Designing an antibody Fv against the rhodanese domain of UBA4

The target was the rhodanese domain of the adenylyltransferase and sulfurtransferase UBA4 from Lodderomyces elongisporus: QSREHTLIDVRPKEQFEITNLPGSINLDWPLVFSKCDNDKIDLLLPQDITKADQLYVICRFGNDSQLATAKLIEAGYLNAKDIIGGLNKWSEDIDAAFP

The starting antibody Fv was: VH: QVQLVQSGAEVKKPGSSVKVSCKASGYTFNGDYINWVRQAPGQGLEWMGEILVIFGLLYYNEKFKAKATITADKSTSTAYMELSSLRSEDTAVYYCARVDFEDNAGMDYWGQGTTVTVSS VL: DIQMTQSPSSLSASVGDRVTITCRASQDISNRLNWYQQKPGKAPKLLIYYADKLESGVPSRFSGSGSGTDFTFTISSLQPEDIATYFCQQMSSYPITFGGGTKVEIK

Folding the sequences together gives this model.
Amino acid sequence: QSREHTLIDVRPKEQFEITNLPGSINLDWPLVFSKCDNDKIDLLLPQDITKADQLYVICRFGNDSQLATAKLIEAGYLNAKDIIGGLNKWSEDIDAAFP
Amino acid sequence: QVQLVQSGAEVKKPGSSVKVSCKASGYTFNGDYINWVRQAPGQGLEWMGEILVIFGLLYYNEKFKAKATITADKSTSTAYMELSSLRSEDTAVYYCARVDFEDNAGMDYWGQGTTVTVSS
Amino acid sequence: DIQMTQSPSSLSASVGDRVTITCRASQDISNRLNWYQQKPGKAPKLLIYYADKLESGVPSRFSGSGSGTDFTFTISSLQPEDIATYFCQQMSSYPITFGGGTKVEIK
Repeated sequence: QSREHTLIDVRPKEQFEITNLPGSINLDWPLVFSKCDNDKIDLLLPQDITKADQLYVICRFGNDSQLATAKLIEAGYLNAKDIIGGLNKWSEDIDAAFP
Repeated sequence: QVQLVQSGAEVKKPGSSVKVSCKASGYTFNGDYINWVRQAPGQGLEWMGEILVIFGLLYYNEKFKAKATITADKSTSTAYMELSSLRSEDTAVYYCARVDFEDNAGMDYWGQGTTVTVSS
Repeated sequence: DIQMTQSPSSLSASVGDRVTITCRASQDISNRLNWYQQKPGKAPKLLIYYADKLESGVPSRFSGSGSGTDFTFTISSLQPEDIATYFCQQMSSYPITFGGGTKVEIK
């Protein structure tokens, strides 16, 4: 099992651009990802991401990331995992300056 | 600065259990992986498992999955590893070590080690 | 599991010598190879991560190279304080695995 992971931030692009976790990839759930056909999801991801990769999916509070994770799993990304508590938990527990 | 301080040496009888603690100070416990590594006398290093503290994600070496239980308490910045059904071959030094989640590079801070001796 | 084969298991060299240790992975680990130094009675210390990046505070005589399956650790000019056992470690796949170690001594 690969230990390498990719952090996918499904918040709106505008929120991602204000602040984000280093190394994370934005996949805007409300405007883009939620509307994408499952067979075209790989076009939204960097080329080096495979369906075997460990994908951690995060949003602000966990609501959109739960839905986005389910969609990734339906599309064959079986190692996708929703991050419970989201960036709010990061802000509370790690970096209070994270808006 | 990051510092990991482990609980003291333990002498145990076969069949008992032990819980080793690893207290972090100096920031960012919640943003770390905490790894457990053992070293039997005169032997090399053997990875036992890790926890990504903020999200509670656990990964075990299958060899130790029935032996070890890894937990963390965010409120006290302390990770724990409990070893059950101790046998003489469990005699070793047990280290905790952190990996920064964000750079995911290496085990950059280590505890001082906890010697567990299992003897009849 | 990815096996890490480290050689030699021990070596003896003079102060000032160039020391080379190799580490071979049983499968491709990209650049996810770290090197640690362990002195007797002490915890390991990270020297090199991502195959060739020097950890902060580590002297520049230490270096690493390689990718894929074959990796090399070098001490350009051996010093008395470098007496230790050196371990490689892959972090590409679970379980994380270490090489068997190389004990470095002064002649």

Heavy- and light-chain residues carry the prefixes H: and L:, target residues carry none, and numbering is sequential along each chain. Every structure and outcome here was predicted, with no affinity measurements behind it.

Let us begin with the site. At the target's N-terminus, R3 formed a salt bridge with H:E50 and lay against CDR-L3. CDR-H2 covered strand residues Y56 and I58, loop residue I83, and helix residues K89, W90 and I94, while CDR-H3 also reached W90. Each design was built on the best design so far and compared with it.

Design 1. H:E102D with L:R32Y was predicted to be strongly deleterious. H:E102 in CDR-H3 had rested against W90, and L:R32 in CDR-L1 had formed a salt bridge with E4. Aspartate has less reach and tyrosine lacks the charge, but no reliable pose emerged to show which mattered.

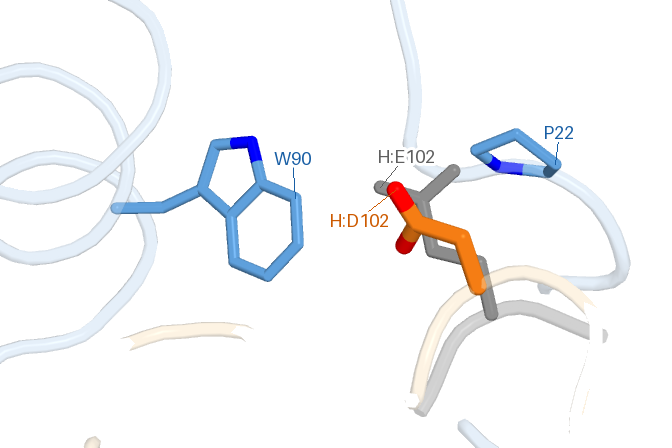
H:E102D is overlaid on the earlier pose near P22 and W90, with the old side chain gray, the new one orange and target residues blue. Each close-up shows one of several predicted models, with close polar atoms joined by dashes; the text counts only contacts that most of the models share.

Design 2. H:T28L, H:F101Y and L:S93Y together were expected to enhance affinity greatly. Leucine brought CDR-H1 against I94, and L:Y93 lay along Q1 and S2, which serine had only grazed. In CDR-H3, H:F101 had contacted H5, whereas tyrosine sat against P22 and W90 and hydrogen-bonded to the P22 backbone, plausibly through its added hydroxyl. All three mutations were kept.

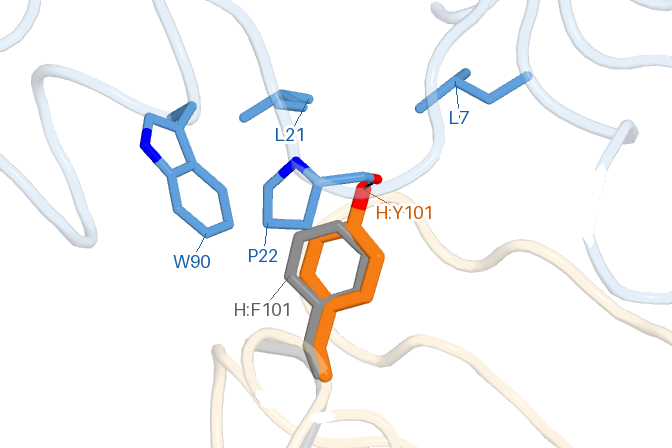
H:F101Y is shown near L21, P22 and W90, with the old binder overlaid on the new pose.

Design 3. H:G56V with L:I96Q was expected to help, and both were carried forward. Valine in CDR-H2 brushed Y56, where glycine had made no steady contact. Glutamine in CDR-L3 stayed against R3, perhaps offering that charge a more polar neighbor. Elsewhere, L:M91 gained contact with R3, and H:Y59 exchanged a hydrogen bond to T6 for one to the Q54 backbone.

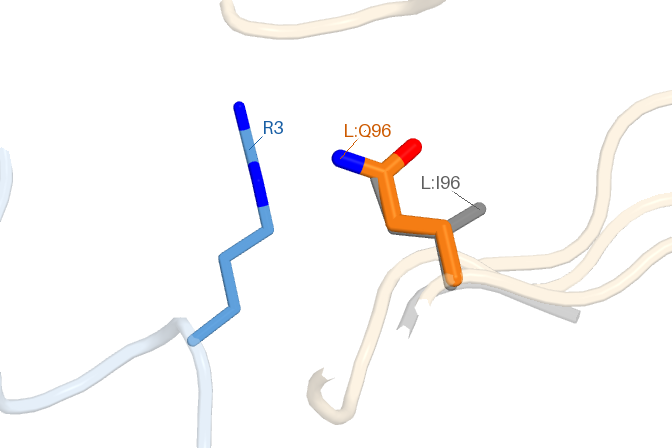
L:I96Q is shown beside R3.

Design 4. Combining H:F55Y, H:L57F and H:Y59A in CDR-H2 was expected to hurt badly, and gave no dependable pose. H:F55 had nestled among L21, I58, I83 and W90, with H:L57 against Y56 and I83. A hydroxyl in that hydrophobic pocket or a bulkier neighbor may have fitted poorly, while alanine could hardly replace H:Y59 along T6, Q54 and Y56.

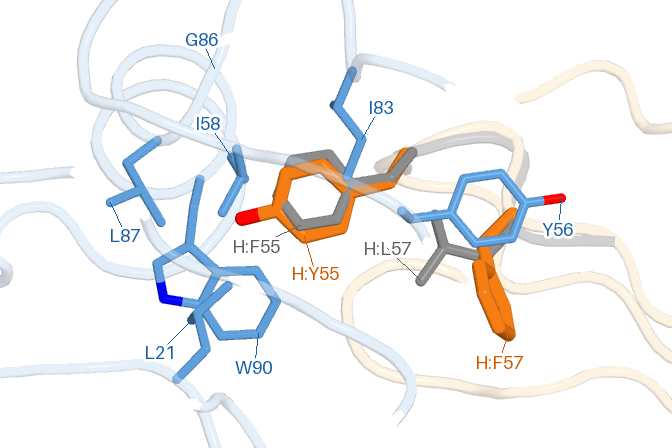
H:F55Y and H:L57F are overlaid on the earlier pose near L21, Y56, I58, I83 and W90.

Design 5. H:Y59Q with H:V99E was predicted to be beneficial. Glutamine kept the hydrogen bond to the Q54 backbone, though it gave up the ring's contacts with T6 and Y56. In CDR-H3, valine had merely skimmed R3, whereas glutamate formed a salt bridge with it, a plausible source of the gain. This became the best design so far.

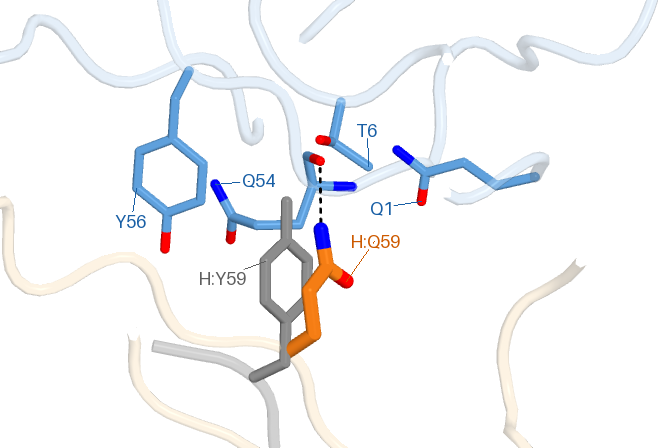
H:Y59Q is shown near T6, Q54 and Y56.

Design 6. H:Y33W, H:F55L and H:L57G were expected to reduce affinity sharply, and the complex could not be modelled with confidence. Leucine may have underfilled the H:F55 pocket, and glycine removed the side chain that had covered Y56 and I83. Tryptophan also added bulk in CDR-H1, where H:Y33 had only lightly touched R3.

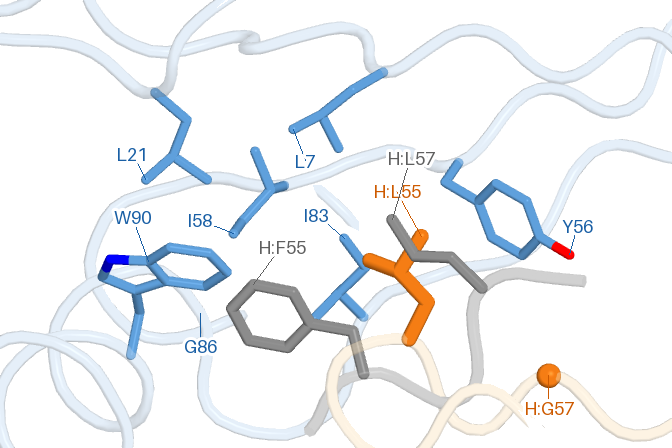
H:F55L and H:L57G are shown near L21, Y56, I58, I83 and W90.

Design 7. A strongly deleterious effect was predicted for H:L57S, H:E102W and L:M91D. These positions had contacted Y56 and I83, W90, and R3, respectively. An acid beside R3 sounds attractive, as does removing one near D95. With no trustworthy pose, however, we could not separate those changes from possible crowding by tryptophan or the loss of leucine's hydrophobic surface.

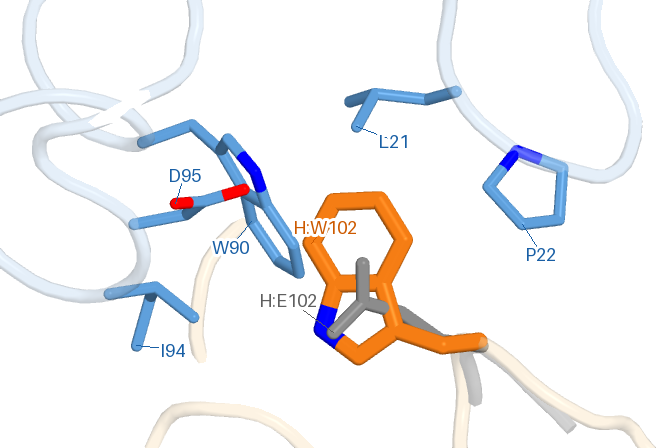
H:E102W is overlaid on the earlier pose near P22, W90 and D95.

Design 8. H:L28N with H:Y101I was expected to hurt. Asparagine traded contact with I94 for a hydrogen bond to the D93 backbone. Isoleucine still met P22 and W90, but its side chain could not hydrogen-bond to P22, suggesting that hydrophobic contact alone fell short there.

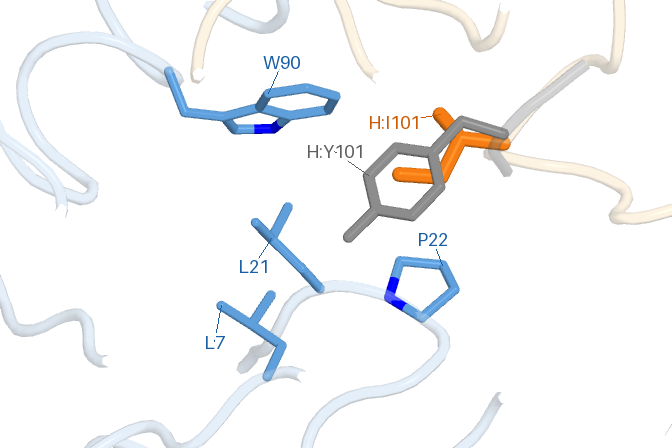
H:Y101I is shown near L21, P22 and W90.

Design 9. The reversions H:L28T and L:Y93S were predicted to be roughly neutral, and were not kept. Contacts with I94 and S2 both faded to glancing ones at little apparent cost. By inference, H:F101Y had supplied most of the gain in design 2, although the background had since changed.

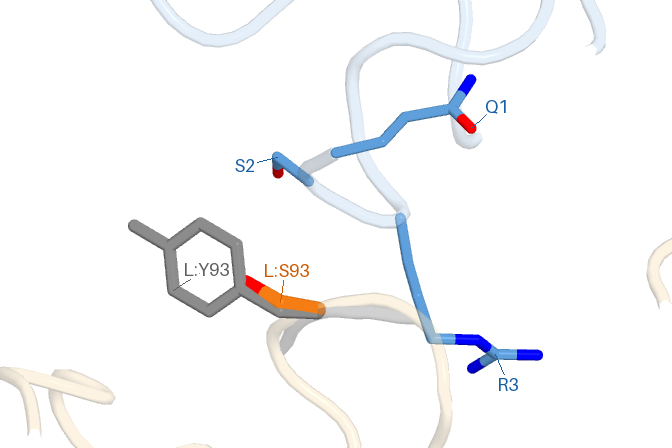
L:Y93S is shown beside Q1, S2 and R3.

Design 10. H:Y33F with H:N104V was expected to leave affinity about unchanged. Phenylalanine grazed R3 as tyrosine had, while valine lost asparagine's faint contacts with R3 and P22. Neither polar group seemed essential, and the best design so far stood.

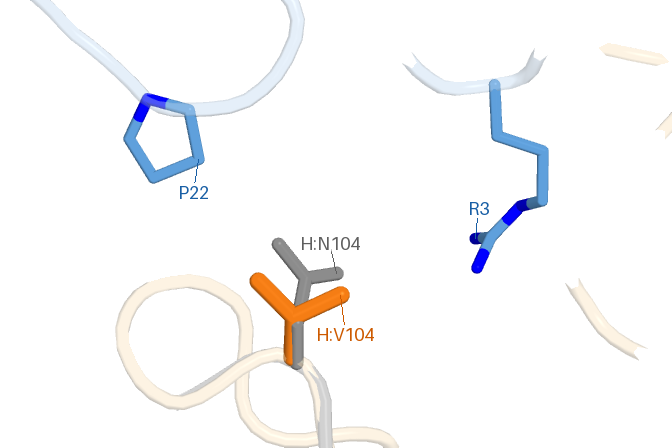
H:N104V is shown near R3 and P22.

Design 11. For H:G31V with H:Q59L, a large reduction in affinity was predicted. Valine in CDR-H1 pressed against I94, which glycine had only brushed, and H:L28 lost its contact there. Leucine lay against Q54 and Y56 but gave up the hydrogen bond to the Q54 backbone. That lost bond, or crowding at I94, may have outweighed the new hydrophobic contacts.

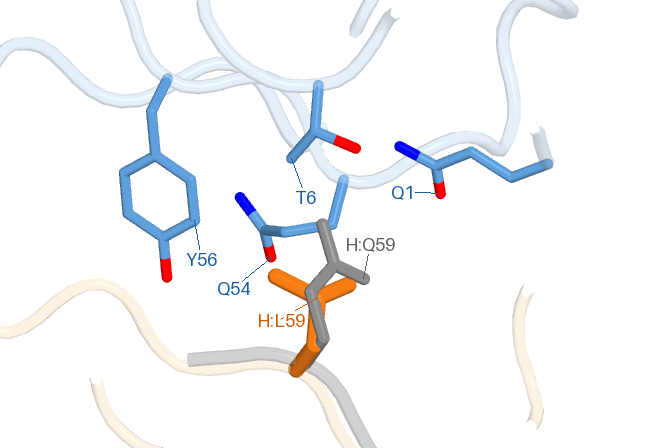
H:Q59L is shown near T6, Q54 and Y56.

Design 12. H:E50L with L:Y93N was predicted to be highly deleterious, with no convincing pose. Leucine could not preserve the salt bridge from H:E50 in CDR-H2 to R3, and asparagine replaced the ring against S2. Since serine had been tolerated at L:93, the lost acid was the likelier cause.

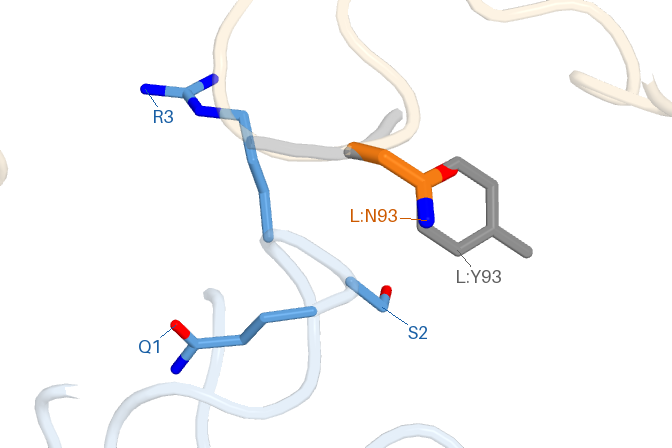
L:Y93N is overlaid on the earlier pose beside Q1, S2 and R3.

Design 13. Pairing H:I54L with H:Y101N was expected to hurt severely, and the pose was again uncertain. H:I54 in CDR-H2 had fitted against K89, W90 and I94, its backbone hydrogen-bonded to K89. Leucine's different branching may have spoiled that fit, while asparagine was probably too short to replace tyrosine against P22 and W90.

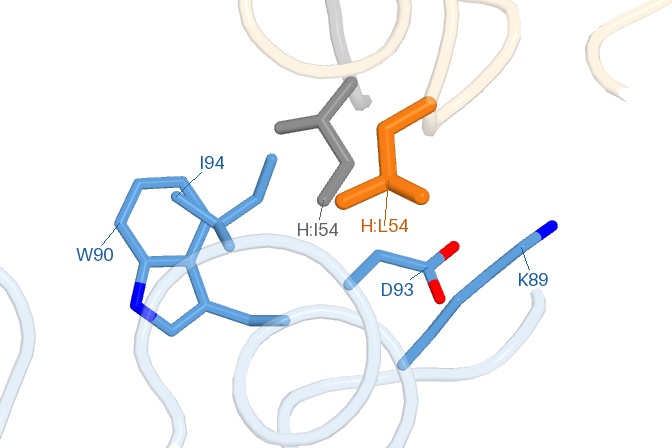
H:I54L is shown near K89, W90 and I94.

Design 14. H:Q59Y with H:Y101M was expected to reduce affinity. The restored H:Y59 regained T6 and Y56 and kept the bond to Q54. Methionine reached L21, P22 and W90 but lacked the hydrogen bond to P22. This echoed design 8, although the reversion may also have contributed.

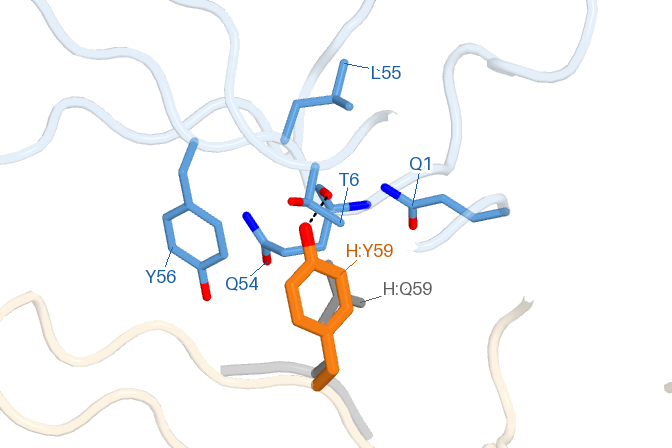
H:Q59Y is shown near T6, Q54 and Y56.

Design 15. H:I54G, H:F55H and H:L57N were predicted to be very deleterious, and yielded no reliable complex. All three hydrophobic side chains became smaller or more polar, probably a poor match for the surface they had covered, including L21, I58, I83, W90 and I94.

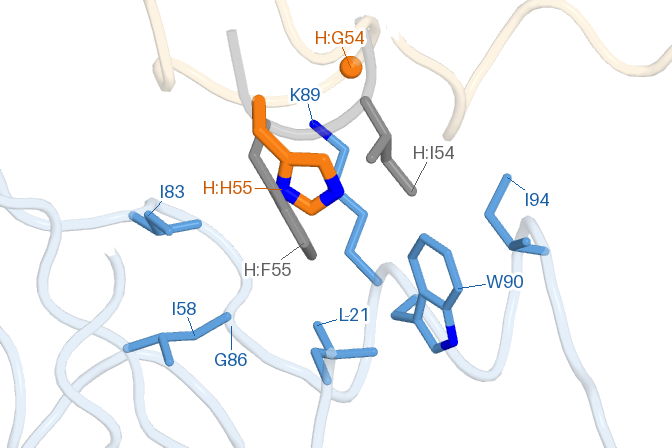
H:F55H and H:I54G are overlaid on the earlier pose near I58, I83, W90 and I94.

Design 16. H:Y33N with H:Y101M was expected to hurt greatly. Methionine retained contact with P22 but lost both the hydrogen bond and W90. Asparagine grazed R3 much as tyrosine had, so its contacts did not explain a larger drop than in design 14. The ring at H:33 may have supported the surrounding loops.

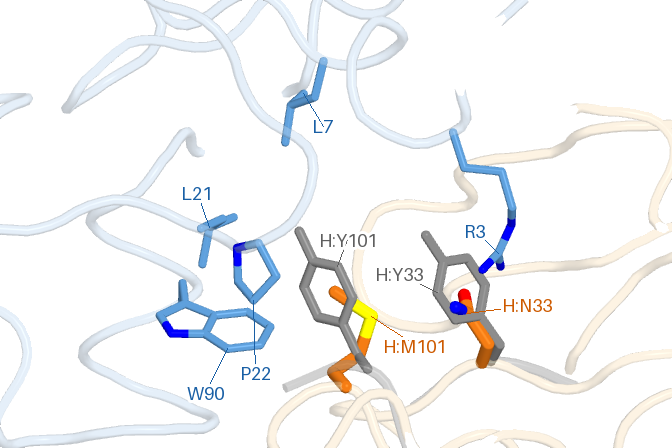
H:Y101M and H:Y33N are shown near R3, P22 and W90.

The best design overall was design 5, with a confidently modelled interface and much better predicted affinity than the start. It carried H:T28L, H:G56V, H:Y59Q, H:V99E, H:F101Y, L:S93Y and L:I96Q: VH: QVQLVQSGAEVKKPGSSVKVSCKASGYLFNGDYINWVRQAPGQGLEWMGEILVIFVLLQYNEKFKAKATITADKSTSTAYMELSSLRSEDTAVYYCAREDYEDNAGMDYWGQGTTVTVSS VL: DIQMTQSPSSLSASVGDRVTITCRASQDISNRLNWYQQKPGKAPKLLIYYADKLESGVPSRFSGSGSGTDFTFTISSLQPEDIATYFCQQMSYYPQTFGGGTKVEIK

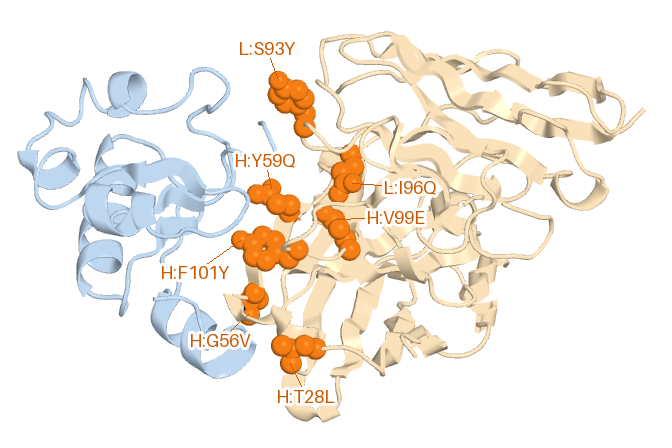
The final complex is shown with the target pale blue, the binder pale orange and the side chains that differ from the start as orange spheres.

So what did this target want? Because mutations came in groups, the lessons for single positions remained inferences. Around R3, the predictions favored acids at H:50 and H:99, with CDR-L3 lying alongside and bonding to the Q1 and R3 backbone. Across Y56, I58, I83, W90 and I94, they favored closely fitted hydrophobic side chains: H:I54, H:F55 and H:L57. They also favored side chains able to hydrogen-bond to the target's backbone, with tyrosine at H:101 for P22 and glutamine or tyrosine at H:59 for Q54.

H:28, H:104 and L:93 appeared more forgiving, and either tyrosine or phenylalanine served at H:33. The predictions argued against removing the acid at H:50, reshaping the hydrophobic residues of CDR-H2 or making them polar, and trading those hydrogen bonds for hydrophobic contact alone.